# Minibinder design against an Oleiphilus STAS/SEC14 domain protein

The target is a STAS/SEC14 domain-containing protein from unclassified Oleiphilus.

Target sequence: MSTFISSPSSSAEGGSRVETTNFVIDAKHDILTIDMLGTWNEGNTLDYVASYKRLVHRYFTREWACVINLKGMDMLLSESFQIETLKALNAWSYIKGMKAIAVVFSSNNRSHLLYQFEEIFKVKHPYATSVCLSEFEASQWLDSQGFKMKTLNSSPKLTSIAV

Starting binder sequence: MVRELEEEIYREFMRYLERVLPRVPNPDARMVLEHDGKILRYYIDRGYDLRREFEYFEIDMRELARKYGLDEEEVERMLSEVRRRVRRL

The two are predicted to dock like this:
């Protein structure tokens, strides 16, 4: 038995979700949604790549998009291997049909994480990339790229406080 | 001796890459192939169980061959040699 079934969710049908201490990956419809959490090392970077690829292999047969939520990351990636691994994963994702990626920062961690993650997302690949400060912004941008995440139900309190 | 088999797997894949990479003009395909070599090295150095990851590796190599015009017979020979050693782990 070469397949490893992620245990926390149903092992059978439907969209699949993998949860660990350092990441949550959820494949749903044509969007891969990811939370990166805590402090990363080489081991959980490798676990992330393996889980990511397994979900893509199982659930995406057409073009898809990715949302990476970095609000829960504590620290910069500390090793060049981790950075190179994530760059290669983005190239792999494009080969597998990824057409758009939105990266979500918090205002607290943007200044520390942005330069490292801009290196990872460099624009030499033909997929579209957006840097966002909220899940709402990411959702709107992905919609403009042809990928619907979810409808925000908040009709009421528009605060155009902007910026 | 398990480490010797793992080093043979690594050398077999790296020999394959040396033959193939100069003929792969697409930079994304080259990056993925080179990364596969780096990941294999890291798995071996950490004692990671190669048997559990081999299935997806086969799928990916076959897809790359079709998409980017790699010699499919050469890929299957490499996969066959790697599989033979993985079974002995």
């Amino acid at each position: 038995m070469s397949t490893f079934i992620s245990s926390p969710s149903s092992s059978a049908e439907g969209g699949s979700r993998v949860e660990t201490t350092n990441f949550v990956i959820d494949a749903k419809h044509d969007i891969l949604t990811i939370d990166m959490l805590g402090t990363w090392n080489e081991g959980n970077t490798l676990d992330y790549v393996a889980s990511y690829k397994r979900l893509v292999h199982r659930y995406f047969t057409r073009e898809w998009a990715c949302v990476i939520n970095l609000k829960g990351m504590d620290m910069l990636l500390s090793e060049s291997f981790q950075i190179e691994t994530l760059k290669a994963l983005n190239a792999w994702s494009y080969i597998k049909g990824m057409k758009a990626i939105a990266v979500v920062f918090s205002s607290n961690n943007r200044s520390h994480l942005l330069y490292q993650f801009e290196e990872i997302f460099k624009v030499k690949h033909p997929y579209a990339t957006s840097v966002c400060l909220s899940e709402f912004e990411a959702s709107q941008w992905l919609d403009s790229q042809g990928f619907k995440m979810k409808t925000l139900n908040s009709s009421p309190k528009l605060t155009s406080i902007a910026v | 001796m398990v480490r010797e088999l793992e080093e043979e797997i690594y050398r077999e894949f790296m020999r394959y890459l040396e033959r193939v990479l100069p003929r792969v003009p697409n930079p994304d395909a080259r990056m993925v192939l080179e990364h596969d070599g780096k990941i294999l090295r890291y798995y071996i150095d950490r004692g990671y169980d190669l048997r559990r990851e081999f299935e997806y590796f086969e799928i990916d190599m076959r897809e790359l061959a079709r998409k980017y015009g790699l010699d499919e017979e050469e890929v299957e020979r490499m996969l066959s040699e790697v599989r033979r050693r993985v079974r002995r782990l």

All structures and binding outcomes here come from computation, and none has been measured.

## 1. D60E+E63Q

As a result of D60E+E63Q, predicted affinity falls far below that of the starting design, the initial baseline. In binder helix 3, D60 hydrogen-bonds to target H57 and W92, rests against W92 and forms a salt bridge with target K96. The longer E60 still touches W92 but loses the hydrogen bonds and pairs with target K53 instead. Neutral Q63 on the binder replaces a salt bridge to K96 with a hydrogen bond. Weaker charge pairing around K96 may explain the drop, though the two effects cannot be separated. Neither change is kept.

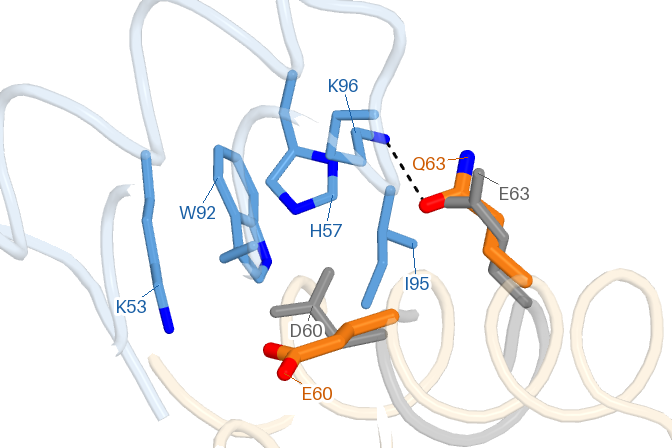
D60E+E63Q near target K53, H57, W92 and K96, with old side chains in gray, new ones in orange and target residues in blue. These views use one predicted model apiece and draw its polar contacts as dashes; the text follows the consensus of the predictions, so the two can differ.

## 2. D60Y

After D60Y, the binder is predicted to bind far more loosely. No reliable pose emerges, so the new contacts are unknown. Tyrosine removes the charge that pairs with target K96, and its ring may be too bulky beside target H57 and W92. The baseline keeps D60.

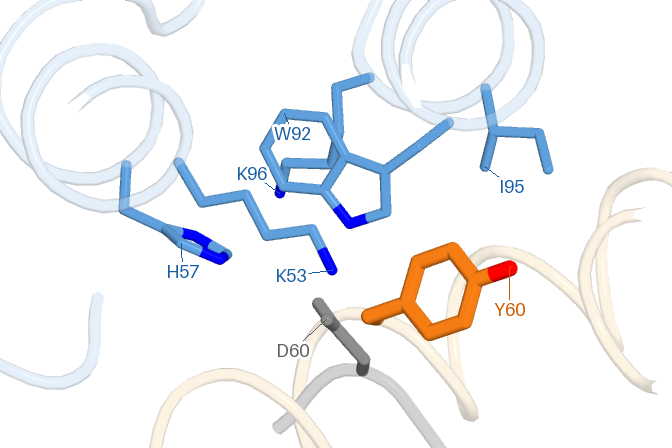
D60Y with target K53, H57, W92, I95 and K96.

## 3. R52V

Relative to the baseline, R52V makes the modelled interaction weaker. R52 in binder helix 3 only grazes target R54, and valine finds no lasting partner, so the contacts do not explain the loss. Valine's lower preference for helices is one possible cause. The change is dropped.

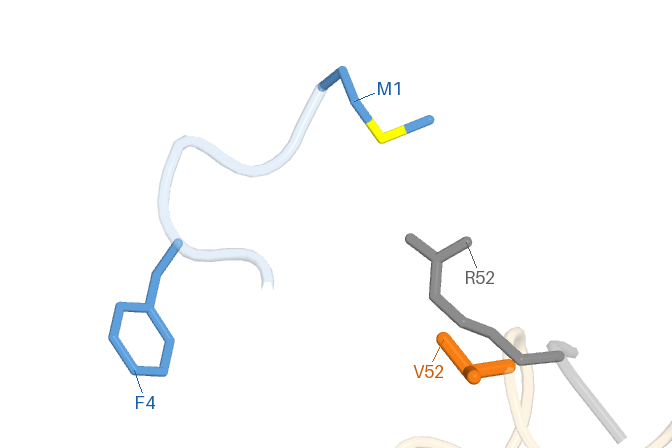
R52V with target M1 and F4.

## 4. E53A

Against the target, the E53A candidate is predicted to perform worse than the baseline. E53 in binder helix 3 brushes target A50, while alanine makes no persistent contact. Binder Y56 moves from target R54 to A50, and binder D60 loses its hydrogen bond to target H57 and its packing against W92. The glutamate may therefore help position the helix indirectly, and it stays.

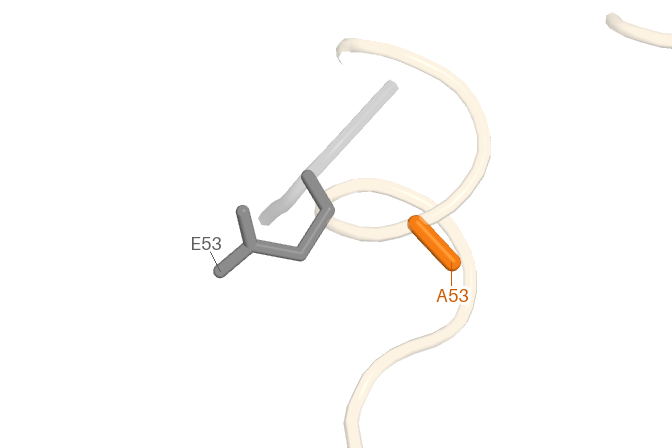
E53A, with the old binder laid onto the new pose and no target residue near enough to draw.

## 5. D60N

D60N is expected to render the binder far less potent at binding the target. Asparagine is close to aspartate in size but neutral. It retains the hydrogen bond to target W92 while losing the packing there, the bond to target H57 and the salt bridge to target K96. A new salt bridge from binder D36 to target K53 does not compensate. Together with the glutamate and tyrosine candidates, this suggests that the site favors a side chain both short and negative. D60 remains.

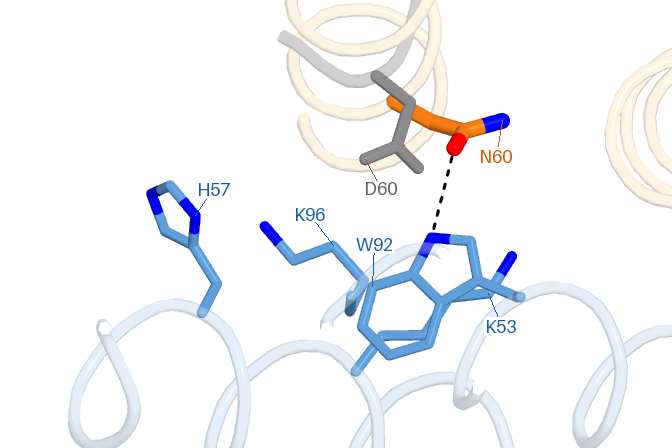
D60N with target K53, H57, W92 and K96.

## 6. E53V+Y56H

With E53V+Y56H, computed affinity decreases. In binder helix 3, V53 gives up the faint contact with target A50. Where binder Y56 lies against target R54 and H57, H56 settles against target L46, V49 and A50 and hydrogen-bonds to the L46 backbone. The pose shifts, bringing binder R52 to target D47 but separating binder M31 from target A88 and binder K38 from target E84. The larger ring may help hold the original alignment, although losing E53 is also unfavorable in candidate 4. Both changes are dropped.

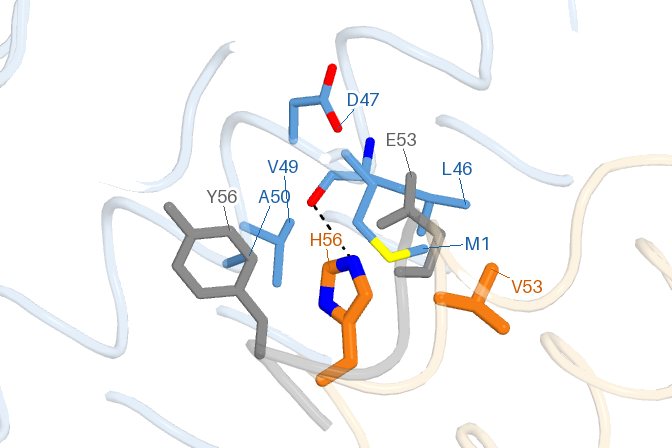
E53V+Y56H near target L46, D47, V49 and A50, with the old binder laid onto the new pose.

## 7. Y42K

After Y42K, the binder is predicted to bind tighter. Y42 in binder helix 2 lies against target E42 and F81. Lysine preserves that packing, reaches target L46 and adds a salt bridge to E42. Its hydrocarbon stem and positive tip plausibly suit a patch where nonpolar residues border an acid. Elsewhere, binder D36 pairs with target K53, and binder Y48 hydrogen-bonds to target D47. The gain comes even though binder D60 loses its bond to target H57 and its packing against W92, and binder Y68 eases away from target I95. Y42K enters the baseline.

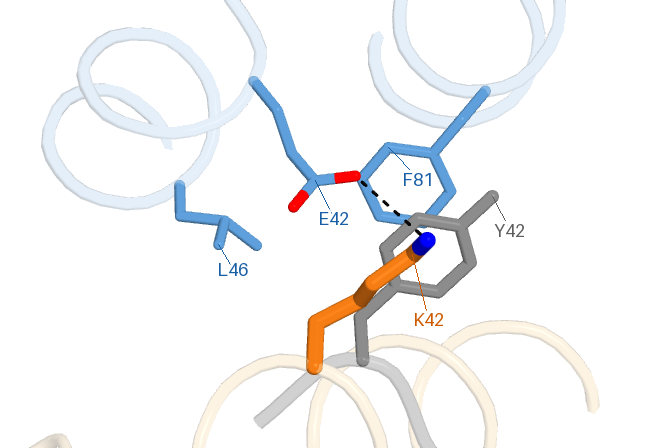
Y42K with target E42, L46 and F81.

## 8. M14I

Relative to the new baseline, M14I makes the predicted interaction neither stronger nor weaker. Position 14 sits in binder helix 1, where neither nonpolar side chain consistently meets the target. M14 stays.

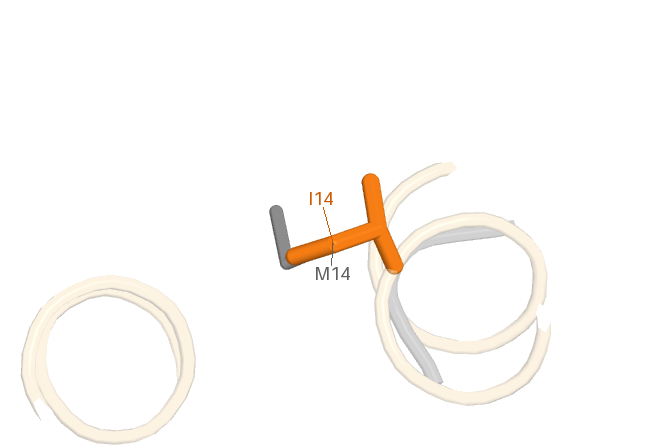
M14I, with no target residue close enough to show.

## 9. V32T+Y68L

The V32T+Y68L candidate is computed to perform on par with the baseline. In binder helix 2, V32 touches target A91 and W92, whereas the similarly shaped but more polar threonine retains only W92. In helix 3, leucine loses the marginal contact of binder Y68 with target I95. Binder D60 gains packing against target H57 and W92, which may help offset these losses. Neither change is carried forward.

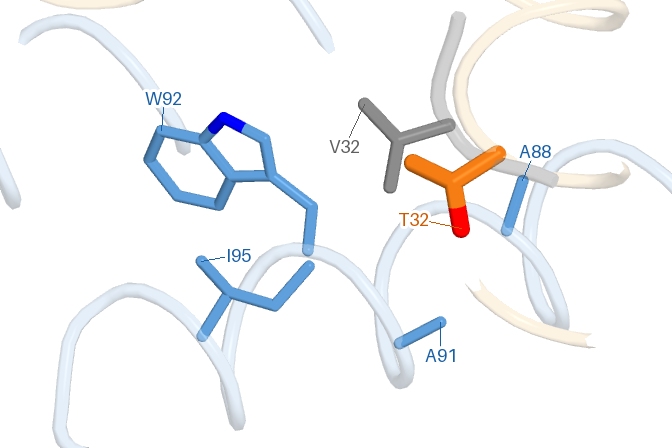
V32T with target A88, A91, W92 and I95.

## 10. K38V+R52K

K38V+R52K is expected to leave the binder about equally potent at binding the target. In binder helix 2, K38 only skims target F81, while V38 sits against the ring, as binder I39 now does. In helix 3, binder R52 touches target S6 in this baseline, and K52 just grazes target S7. Valine suits an aromatic neighbor, but the pair brings no net benefit and is set aside.

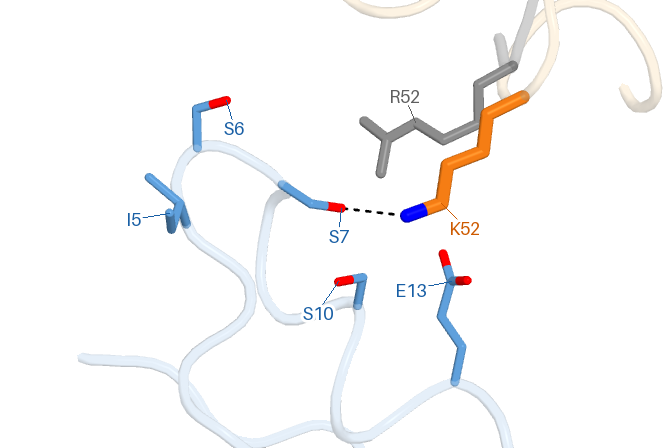
R52K with target I5, S6, S7, S10 and E13.

## 11. P27R+I59L

With P27R+I59L, predicted affinity holds. Position 27 in binder helix 2 has no lasting target contact as either proline or arginine. In helix 3, leucine rests against target H57 as isoleucine does, suggesting that this contact tolerates either branching pattern. The baseline is unchanged.

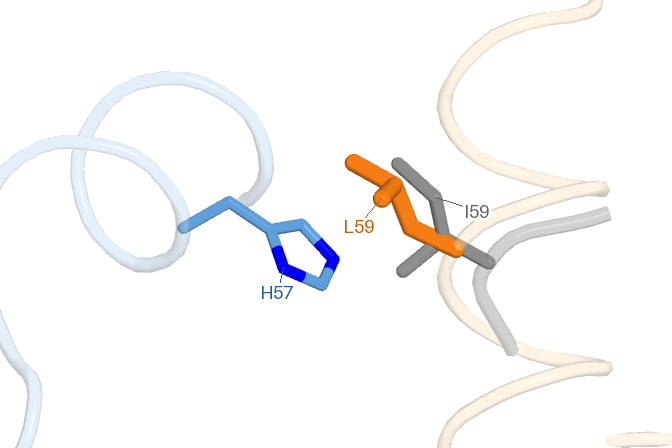
I59L with target H57.

## 12. R46N+E63D

After R46N+E63D, the binder is predicted to bind much as before. In binder helix 2, N46 turns the salt bridge with target E42 into a hydrogen bond. In helix 3, the shorter D63 still pairs with target K96. Binder K42 also offers E42 a positive charge, which may make the arginine dispensable. Neither change is adopted.

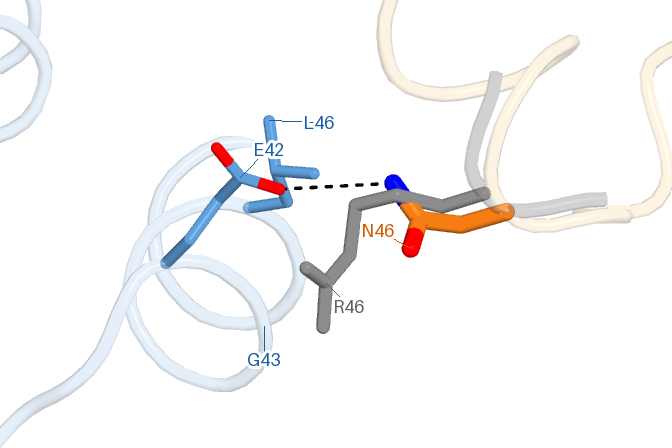
R46N with target E42, G43 and L46.

## 13. D28E+E63D

Relative to the baseline, D28E+E63D leaves the modelled interaction about as strong. In binder helix 2, E28 touches target A91, I95 and H125, as D28 does, and adds a hydrogen bond to H125. Binder D63 again preserves the salt bridge to target K96. Both changes conserve charge, and the extra bond yields no evident advantage. The baseline stands.

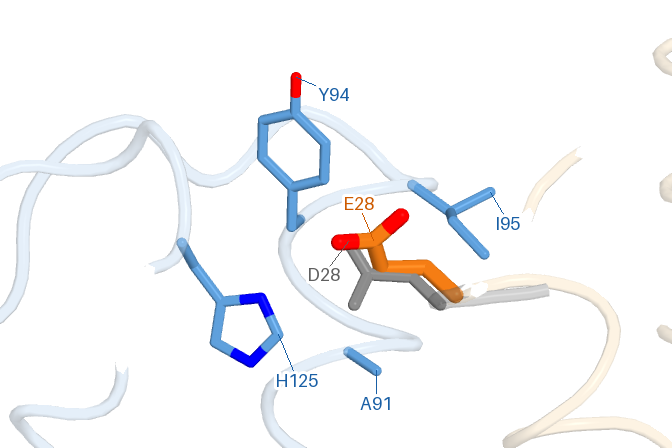
D28E with target A91, Y94, I95 and H125.

## 14. P27N+Y48H

Against the target, the P27N+Y48H candidate is predicted to perform about as well as the baseline. Binder position 27 remains without a partner. Y48, in a binder loop, lies against target L46 and hydrogen-bonds to target D47 and the G43 backbone, while the shorter histidine only brushes L46 and D47. The contacts do not explain why this costs so little, and the loop may simply be a minor contributor. Neither change is kept.

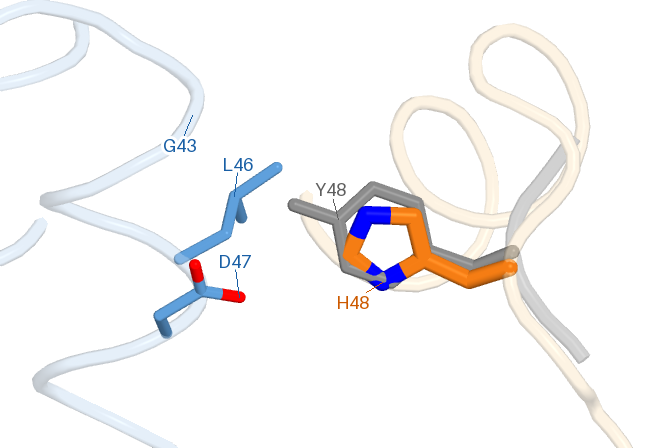
Y48H with target G43, L46 and D47.

## 15. P27F

P27F is expected to leave binding potency roughly where it is. Like proline, arginine and asparagine at this helix 2 position, phenylalanine finds no stable hold on the target. Added nonpolar surface presumably offers little without something to cover. The baseline retains P27.

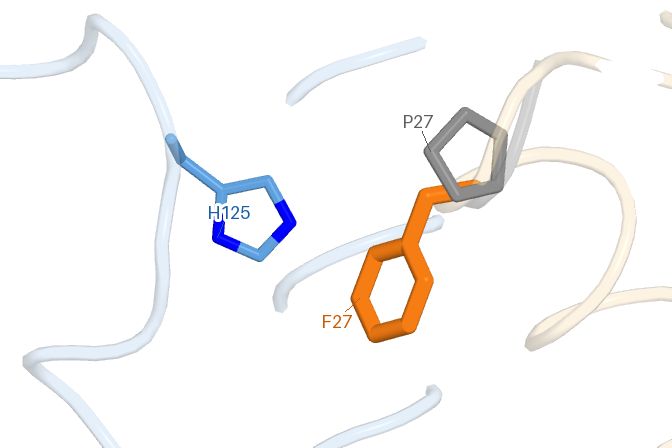
P27F with target H125.

## 16. R46Q+E63D

Following R46Q+E63D, computed affinity holds. Binder Q46 trades the salt bridge to target E42 for a hydrogen bond, and binder D63 maintains the pairing with target K96. Binder D60 regains contacts with target H57, W92 and K96, while salt bridges to target K53 disappear and binder K42 leaves target L46. These shifts may cancel out. The baseline does not change.

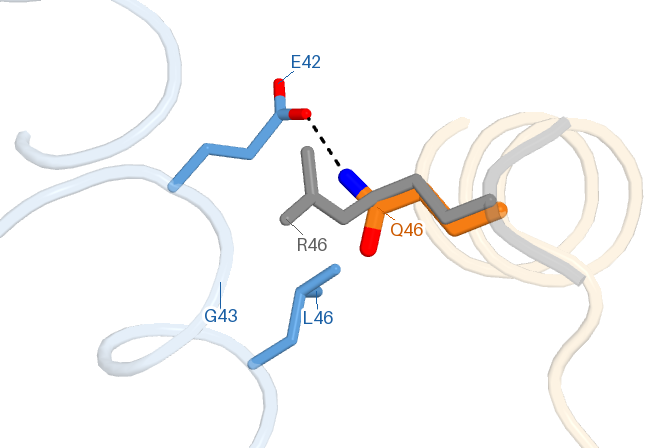
R46Q with target E42, G43 and L46.

## 17. K67R

Relative to the baseline, K67R makes the predicted interaction neither stronger nor weaker. K67 in binder helix 3 hydrogen-bonds to the backbone of target I95, whereas arginine leans against that residue. Binder E63 also loses its salt bridge to target K96, suggesting that this pairing is not essential here. K67 stays.

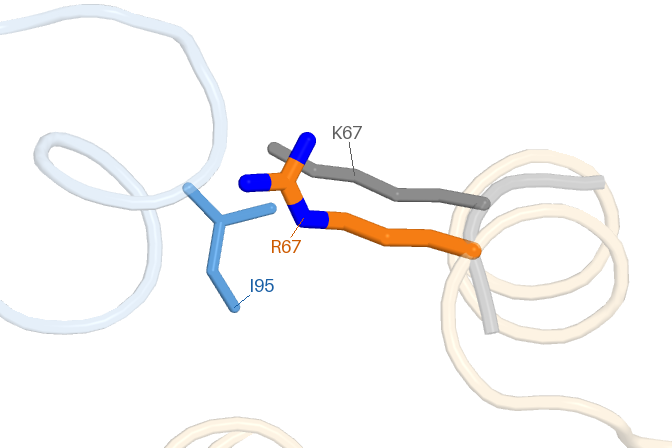
K67R with target I95.

## 18. D28I+M31I

Against the target, the D28I+M31I candidate is predicted to perform better than the baseline. Both positions lie in binder helix 2. I28 keeps the aspartate's contacts with target A91 and I95 but leaves H125. I31 covers target A88, as methionine does, and extends to A91. Binder V32 now reaches target I95, binder I39 reaches target V49, and binder D60 recovers its hydrogen bond to target H57 while releasing K53. Replacing a charge with hydrocarbon probably suits this nonpolar patch, though neither change can be credited alone. Both enter the baseline.

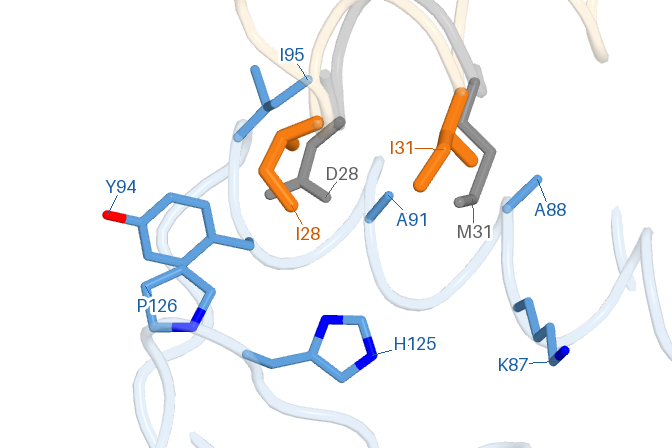
D28I+M31I with target residues including A88, A91, I95 and H125.

## Final design

The best design carries D28I+M31I+Y42K. It is predicted to bind far better than the start, and its interface is modelled with confidence.

Final binder sequence: MVRELEEEIYREFMRYLERVLPRVPNPIARIVLEHDGKILRKYIDRGYDLRREFEYFEIDMRELARKYGLDEEEVERMLSEVRRRVRRL

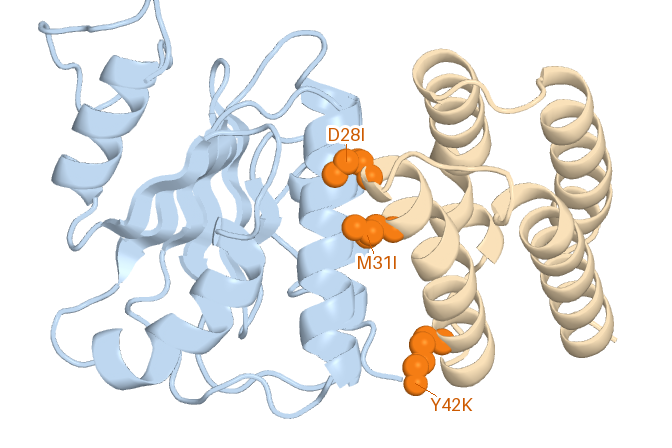
The whole final complex, with the target in pale blue, the binder in pale orange and the side chains changed by D28I+M31I+Y42K as orange spheres.

## What this target wants from a binder

Along binder helix 2, the predictions favor branched nonpolar side chains at 28, 31 and 32, covering target A88, A91, W92 and I95. At 42 they favor lysine over tyrosine, pairing with target E42 while lying against L46 and F81. Binder H35, I39 and Y43 also line the interface, but their alternatives are untested.

On helix 3, the clearest preference is for aspartate at 60, a short acid facing target H57, W92 and K96. The predictions also support keeping binder R52, E53 and Y56 near target R54, although Y56 is changed only in a pair. There is room for an amide at 46, lysine at 52, leucine at 59, either acid at 63 and arginine at 67.

The changes to avoid are neutral or larger residues at binder position 60, valine at 52, and small nonpolar residues at 53. Changes at positions without a target partner, such as 14 and 27, bring no predicted gain.